Substitutions in a nanobody designed against a DUF7878 domain

The target was a DUF7878 domain-containing protein from Robertmurraya: MNPLRLEFKLHKYISVDRKLIKQRNGKLLVDIQGDFEMYIHNKCFFKEPSLALLELGVALTKWDRVRDFTYYTIEHDEREGPLLTFNNKGEKGWRLFSIWQLFESEDSLSIEMITTEVESFLQDLDEELVNTYGFNIEGFLNRKIGFFGI

The starting nanobody, numbered sequentially like the target: QVQLQESGGGLVQAGGSLRLSCTASGRNFNRYHMGWFRQAPGKEREFVATVTAREGITDYADSVKGRFTISRDNAKNTVYLQMNSLKPEDTAVYYCAASGLSNLRNLSNIDYWGQGTQVTVSS

Predicted structure:
């Protein structure tokens, strides 16, 4: 079994302006929030009850699967370090890090393990976004060039 | 929208058994961690059992360990609660729950609730 598990729940109780949704406005990166939890071997490595899940989803979608992944959220002071990294260590595999990690990860994951779980997470997030807001990440990214939304 | 529908509740004598079922409508049942909760009159809703989405890892409230068994059938979008050796204190409305987060002991983690099914255990 893949030792990495990404779990999330969208906050459906937070009202998001329907004009912003129709525009696929960039503010949605901040406005679409949820719980996020990461597990390594069934142990909670990192957990955030209010994360910008669309922002994270966009970042993961843009990741090339080859170079290090590093995620800072606009909502936190980036001087404290990244909320999430996947660090390519070459032949040793990949290592996970978060400034809010609950333990030091000593396991080196394969890129296949990470990408499999990332793709599963993105597929689930897409489905929840469609069900809640009527768009998926690709639809958000392919939005018409916006201006002030009037 | 995911809708959860419970069935199998009813009246049973102490020492008896019931099997509850919960069928989910909607897509991607496989991603949800599933559980059962119960609420007796005048009491808070309490955790009973959970089964994780992909690994099928189970957890139980201490009060039901050894008597209740949770299971899931992803092909049928269904979760079950087999309740054996029933006691009058098991009398409650039983609710099916689904969550994208695996810690169902935390009620705030629940995404979807069923409407509930009554279980009544008589002496």
């Amino acid at each position: 079994m893949n030792p990495l598990r990404l779990e999330f729940k969208l906050h459906k109780y937070i009202s998001v302006d329907r004009k912003l949704i129709k525009q696929r406005n960039g503010k949605l990166l901040v406005d679409i929030q949820g719980d996020f939890e990461m597990y390594i071997h069934n142990k909670c490595f990192f957990k955030e009850p209010s994360l910008a899940l669309l922002e994270l989803g966009v970042a993961l979608t843009k990741w090339d699967r080859v170079r290090d992944f590093t995620y800072y959220t606009i909502e936190h002071d980036e001087r404290e370090g990244p909320l999430l990294t996947f660090n390519n260590k070459g032949e040793k595999g990949w290592r996970l890090f978060s400034i809010w990690q609950l333990f030091e990860s000593e396991d080196s994951l394969s890129i296949e393990m990470i990408t499999t779980e990332v793709e599963s997470f993105l597929q689930d997030l897409d489905e929840e976004l469609v069900n809640t807001y009527g768009f998926n990440i690709e639809g958000f990214l392919n939005r018409k060039i916006g201006f002030f939304g009037i | 929208q995911v809708q959860l529908q419970e069935s199998g509740g009813g009246l049973v004598q102490a020492g008896g058994s019931l099997r509850l079922s919960c069928t989910a409508s909607g897509r991607n049942f496989n991603r949800y961690h599933m559980g059962w909760f119960r609420q007796a009159p005048g009491k808070e809703r309490e955790f009973v059992a959970t089964v994780t989405a992909r690994e099928g890892i189970t957890d139980y409230a201490d009060s039901v360990k050894g008597r209740f068994t949770i299971s899931r059938d992803n092909a049928k979008n269904t979760v079950y609660l087999q309740m054996n050796s029933l006691k009058p204190e098991d009398t409650a409305v039983y609710y099916c729950a689904a969550s994208g987060l695996s810690n169902l002991r935390n009620l705030s983690n629940i995404d979807y609730w069923g409407q509930g099914t009554q279980v009544t255990v008589s002496s």

Every structure and binding effect described here was predicted by computation, not measured.

With R54K, the binder was predicted to hold the target less firmly than the starting template did. Arg54 in CDR2 had formed a salt bridge with helical Asp124 of the target, whereas the shorter lysine hydrogen-bonded to Ser120. The binder also lost its Glu55 salt bridge to target Arg5 and its Ile110 backbone hydrogen bond to target Lys9, which may have added to the cost.

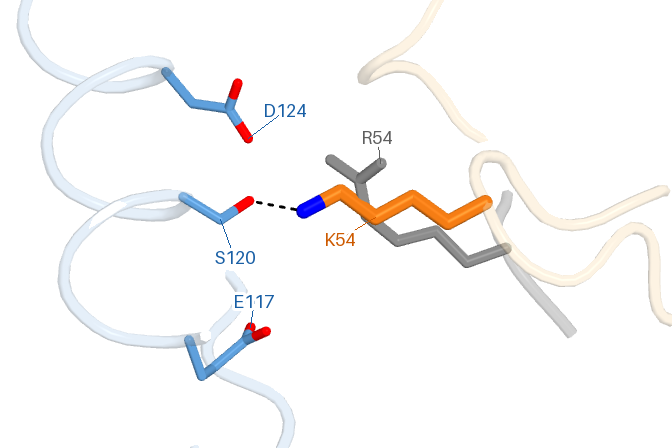
R54K is shown near target Glu117, Ser120 and Asp124, with the old side chain gray, the new one orange and target residues blue. Only one of the repeated predictions is pictured each time, with dashes for its possible hydrogen bonds; only those that persist from model to model count as bonds in the text.

When L101V was engineered into the template, the target was predicted to find it a far looser partner. Leu101 in CDR3 had lain against the target's strand residues Glu7, Phe8, Lys9, Asp35 and Glu37, but the variant could not be placed reliably. Valine, shorter and branched nearer the backbone, probably fitted this surface poorly.

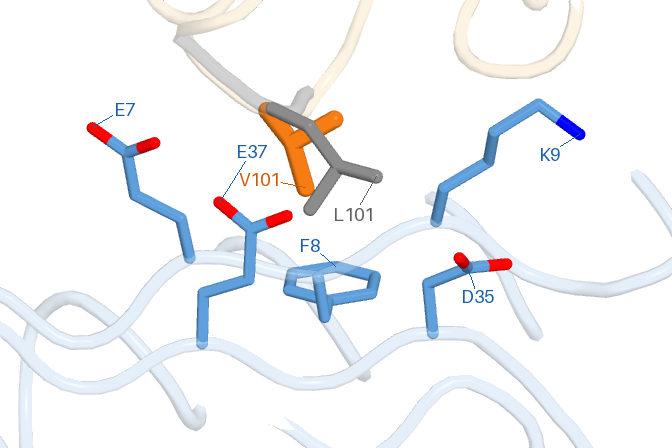
L101V is shown with target Glu7, Phe8, Lys9, Asp35 and Glu37.

Our calculations indicated that R27H+N28Y+R54K+S108T was roughly neutral toward complex formation. In CDR1, residue 27 remained peripheral, while Tyr28 rested on target Glu127 without the hydrogen bonds of Asn28 to Asp124 and Glu127. Lys54 again turned to Ser120, and Thr108 preserved a backbone bond to target Lys9. That lysine lost its bond to binder Ile110 but gained a salt bridge with Asp111. Gains and losses may have cancelled, and the template was retained.

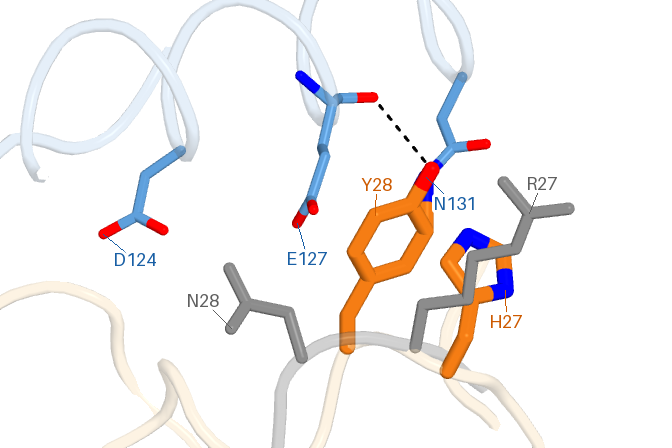
N28Y and R27H are shown with target Asp124, Glu127 and Asn131.

The I57L variant had about the same predicted affinity as the template and was not adopted. Both isomers only grazed the target's loop residue Asn42, so rearranging this CDR2 side chain presumably mattered little.

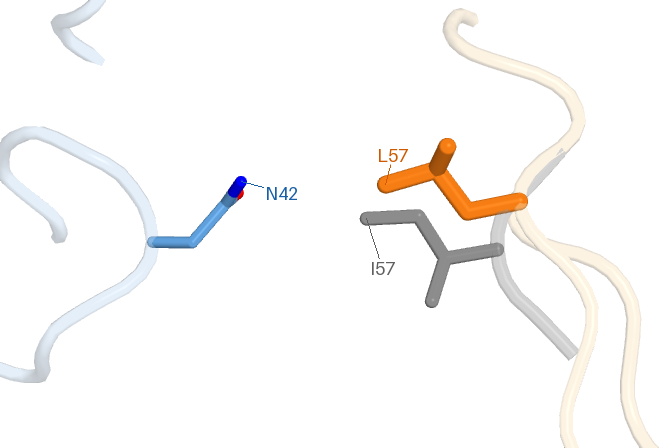
I57L is shown beside target Asn42.

Introducing L101F gave a decline in predicted binding. The ring covered the same target residues as leucine, but its surroundings shifted. Binder Arg27, Ile57 and Ser102 gained contacts with target Asn131, Met1 and Arg5, respectively, while the Glu55 salt bridge and the backbone bonds from Ser108 and Ile110 to target Lys9 disappeared. The extra bulk apparently fitted only by displacing CDR3.

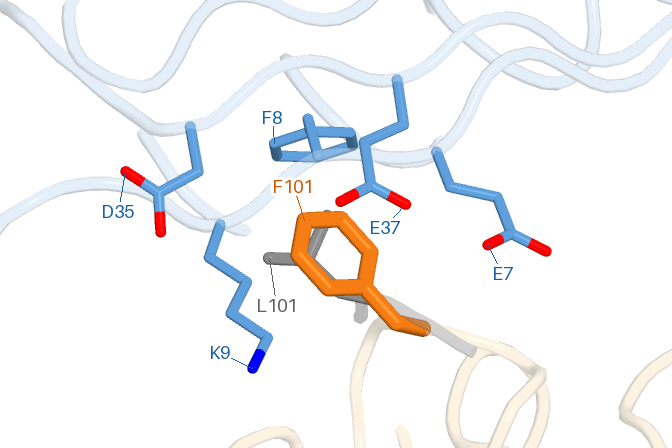
L101F is shown with target Glu7, Phe8, Lys9, Asp35 and Glu37.

With R31G, the modelled binder held the target less firmly. Arg31 in CDR1 had packed against target Phe8, Asp124 and Glu128 and formed a salt bridge with Glu128, spanning strand and helix. Glycine made no lasting contact, suggesting that a long, positive side chain suited this acidic patch.

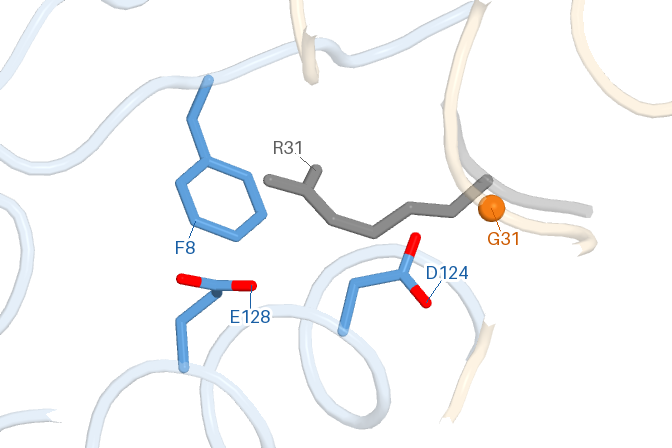
R31G is shown with target Phe8, Asp124 and Glu128.

Once I57Y was engineered in, the target was predicted to find the binder a tighter partner. Tyrosine settled against target Met1 and Asn42, its ring probably filling space that isoleucine and leucine had left open. Binder Glu55 and Ser102 added contacts with target Arg5, and Asp111 formed a salt bridge with target Lys9, although the Ile110 backbone bond was lost. This variant became the template.

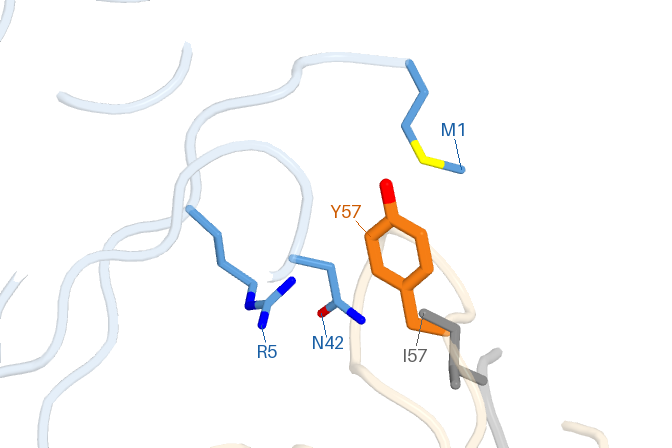
I57Y is shown with target Met1, Arg5 and Asn42.

The calculations indicated that R31K+L101W+S102M+I110M strongly disfavored complex formation. No dependable binding geometry emerged. The step altered the well-connected Arg31, enlarged Leu101 and removed the Ser102 hydroxyl that bonded to target Arg5 and Glu7, while Ile110 had been marginal. Crowding in CDR3 was plausible, but no single substitution could be blamed.

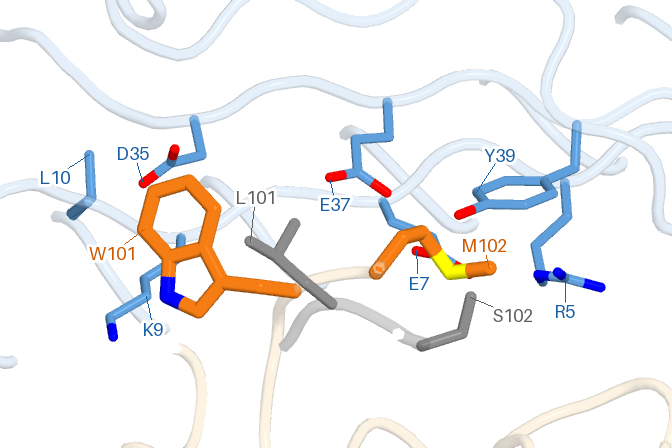
L101W and S102M are superimposed on the template's pose, with target Arg5, Glu7, Lys9, Leu10, Asp35, Glu37 and Tyr39.

The E55V variant showed a loss of predicted affinity. Glu55 in CDR2 had packed against target Met1 and Arg5 and paired with the arginine's charge, while lying close to the like-charged Glu117. Valine kept only the Met1 contact. In this template, the salt bridge seemed worth more than relief from the repulsion.

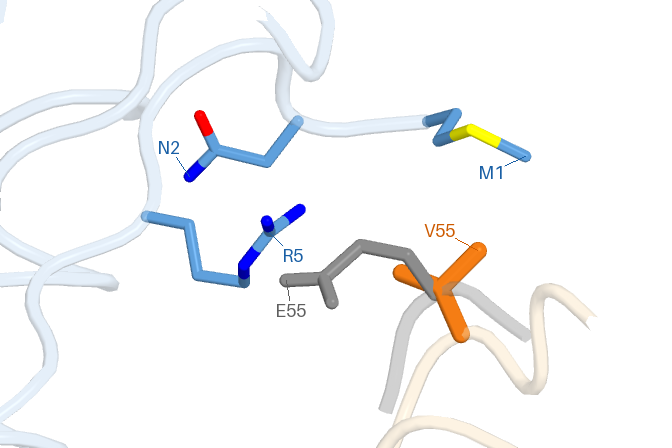
E55V is shown with target Met1, Asn2 and Arg5.

Introducing R54K+E55V+G100P+N106D gave an improvement in predicted binding. Lys54 gave up Asp124 but now formed a salt bridge with target Glu117 as well as a hydrogen bond to Ser120, and Val55 rested on Met1. In CDR3, Pro100 packed against target Lys9, where glycine had only brushed Glu7 and Phe8, and Asp106 made no stable contact. Binder Ser102 gained a hydrogen bond to target Tyr39, while Tyr32 and Asn109 lost theirs to Glu128 and Lys9.

R54K and E55V had each been unfavorable alone, so context evidently mattered. Removing Glu55 may have freed Lys54 to pair with Glu117, and proline may have stiffened CDR3, but neither effect was isolated. All four substitutions passed into the template.

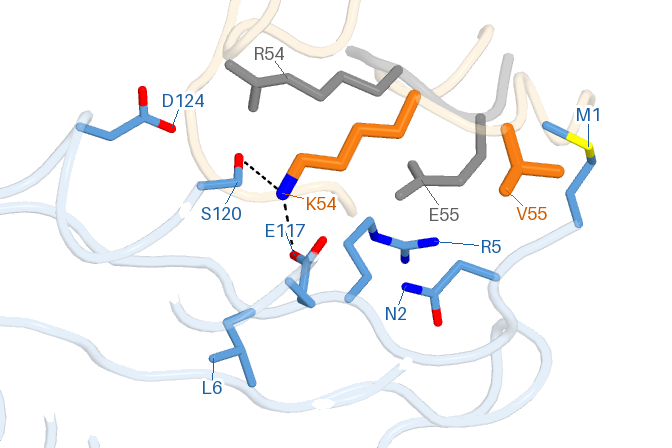
E55V and R54K are shown with target Met1, Asn2, Arg5, Leu6, Glu117, Ser120 and Asp124.

With S102M, the binder was predicted to hold the target far less firmly. Ser102 had hydrogen-bonded to target Arg5, Glu7 and Tyr39, with a backbone bond to Glu7 as well. Methionine, larger and lacking a hydroxyl, probably could not fit this polar network, and the binder's position became uncertain.

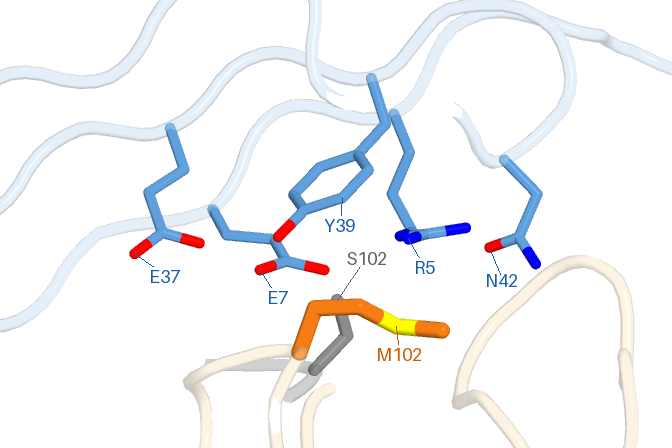
S102M is superimposed on the template's pose, with target Arg5, Glu7, Glu37, Tyr39 and Asn42.

When S102R was engineered in, the target was expected to find the binder a much looser partner. Again no reliable complex emerged. Arginine can donate hydrogen bonds, but it is long and would have brought positive charge near target Arg5. Together with methionine, it suggested that the site required smallness as well as polarity.

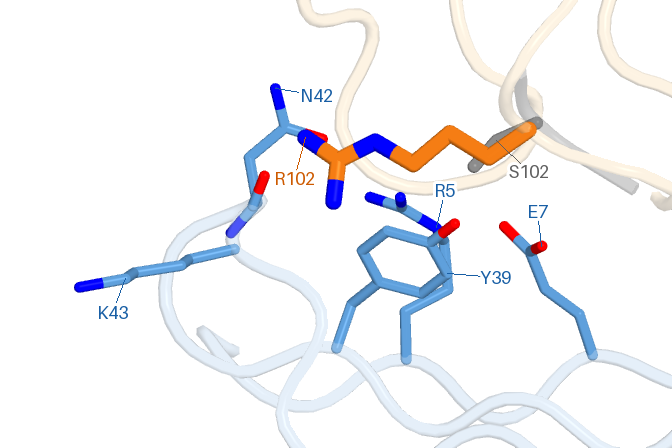
S102R is superimposed on the template's pose, with target Arg5, Glu7, Tyr39, Asn42 and Lys43.

Our calculations indicated that V55T strongly disfavored complex formation. Valine had touched target Met1, and the threonine variant could not be placed with confidence. Exchanging a methyl for a hydroxyl may have spoiled a nonpolar contact, but glutamate had served here earlier, and the contacts did not explain so large an effect.

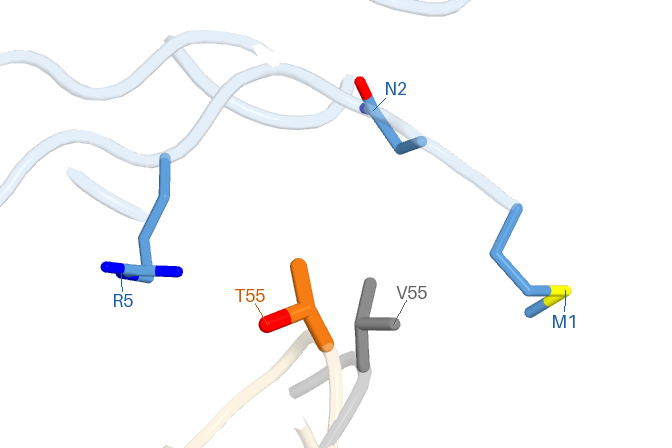
V55T is superimposed on the template's pose, with target Met1, Asn2 and Arg5.

The Y57T variant showed a large loss of predicted affinity. Threonine scarcely reached target Asn42, against which tyrosine had packed, and the hydrogen bonds from binder Asn28 to Asp124 and from Ser102 to Tyr39 vanished. The ring may therefore have helped to seat the whole binder.

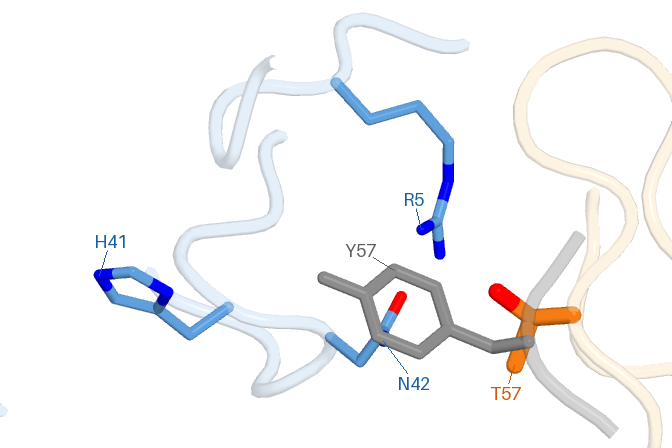
Y57T is shown with target Arg5, His41 and Asn42.

Introducing R27Y+N28L+R31E+L101V gave a steep decline in predicted binding. No convincing arrangement was found. In the template, Arg27 had hydrogen-bonded to target Asn131 and Asn28 to Asp124 and Glu127, while Arg31 had paired with Glu128. A glutamate at 31 would probably be repelled there, but L101V alone had been very damaging earlier, so the cost of the CDR1 changes remained unknown.

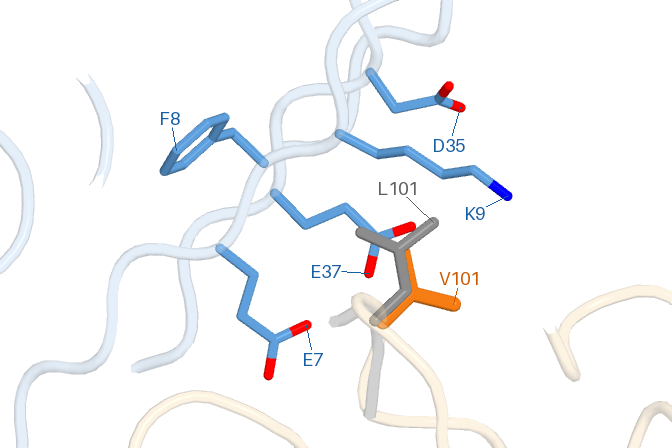
L101V is superimposed on the template's pose, with target Glu7, Phe8, Lys9, Asp35 and Glu37.

With K54R+Y57V+N103D+L107Y, the modelled binder held the target much less firmly. Arg54 formed salt bridges with both target Glu117 and Asp124 and kept the Ser120 bond, but Val57 hardly reached Asn42. Residues 103 and 107 had no persistent target contact before or after. Loss of the Tyr57 ring was the likeliest cause, by analogy with Y57T, although it was not isolated here.

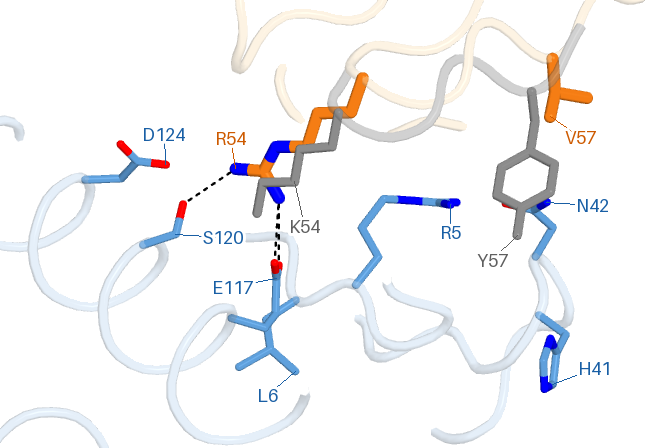
K54R and Y57V are shown with target Arg5, Leu6, His41, Asn42, Glu117, Ser120 and Asp124.

When L101N was engineered in, the target was predicted to find the binder a far looser partner. The variant had no well-defined placement. Asparagine is near leucine in size but polar, which suggested that this strand surface, despite its charged residues, favored hydrophobic packing against Phe8 and the aliphatic parts of its neighbors.

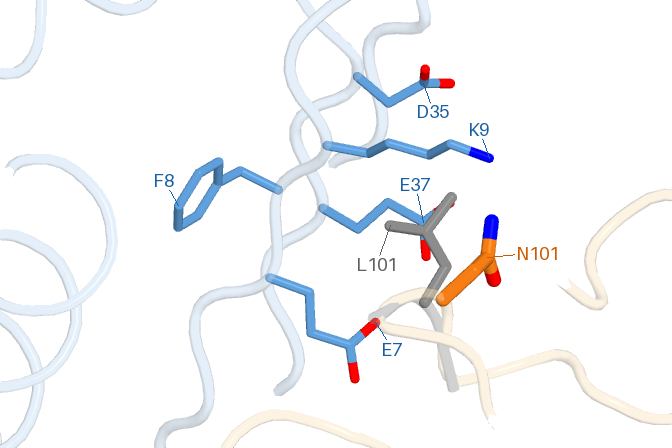
L101N is superimposed on the template's pose, with target Glu7, Phe8, Lys9, Asp35 and Glu37.

The calculations indicated that N103D favored complex formation. Asn103 in CDR3 had made no lasting target contact, and aspartate only brushed target Tyr39, so direct contacts did not explain the gain. The substitution was kept, and its benefit showed how an unfavorable combination, like the earlier one containing it, could conceal a useful change.

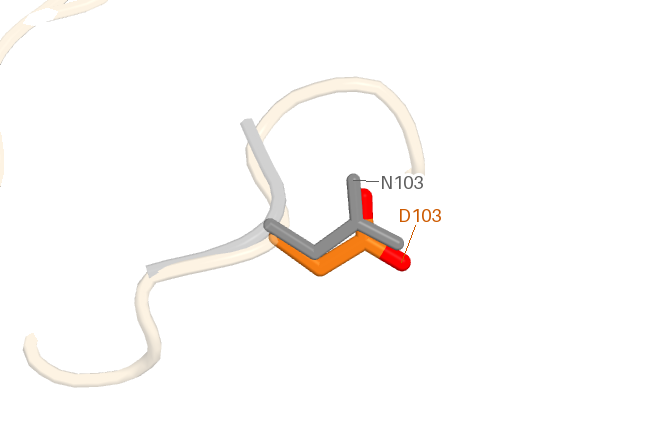
N103D is shown with no target residue close enough to be drawn.

The best design carried R54K+E55V+I57Y+G100P+N103D+N106D and had a confidently modelled interface, with predicted binding far better than at the start. Its sequence was: QVQLQESGGGLVQAGGSLRLSCTASGRNFNRYHMGWFRQAPGKEREFVATVTAKVGYTDYADSVKGRFTISRDNAKNTVYLQMNSLKPEDTAVYYCAASPLSDLRDLSNIDYWGQGTQVTVSS

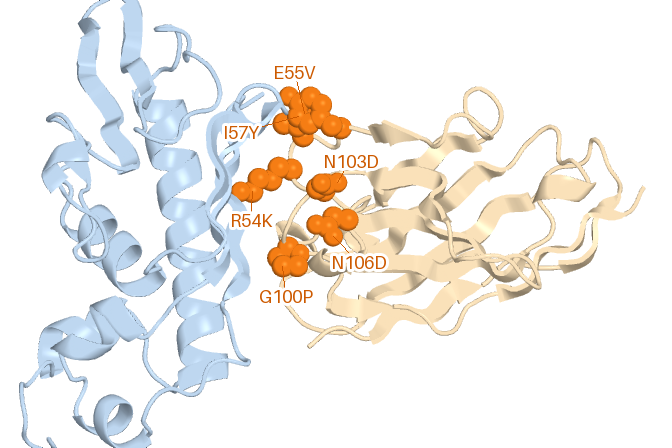
The final complex is shown with the target pale blue, the binder pale orange and the substituted side chains as orange spheres.

Against the target's strands, the predictions favored a medium-sized hydrophobic leucine at binder position 101 and a small hydroxyl-bearing serine at 102, bonded to Arg5, Glu7 and Tyr39. Binder His33 also engaged Glu7, while Pro100 and Asp111 met target Lys9. Against the acidic helical surface, they favored a long, positive arginine at 31 and, in combination with Val55, Pro100 and Asp106, a lysine at 54, with Asn28 supplying further hydrogen bonds. At the target's loops they favored an aromatic tyrosine at 57 beside Asn42, with Val55 on Met1. Aspartate was preferred at 103 for reasons that remained unclear.

The changes to avoid, by these predictions, were shorter, bulkier or polar residues at 101, long side chains at 102, small ones at 57, threonine in place of Val55 and loss of the side chain at 31. R54K and E55V were disfavored singly and were favored only as part of a combined change.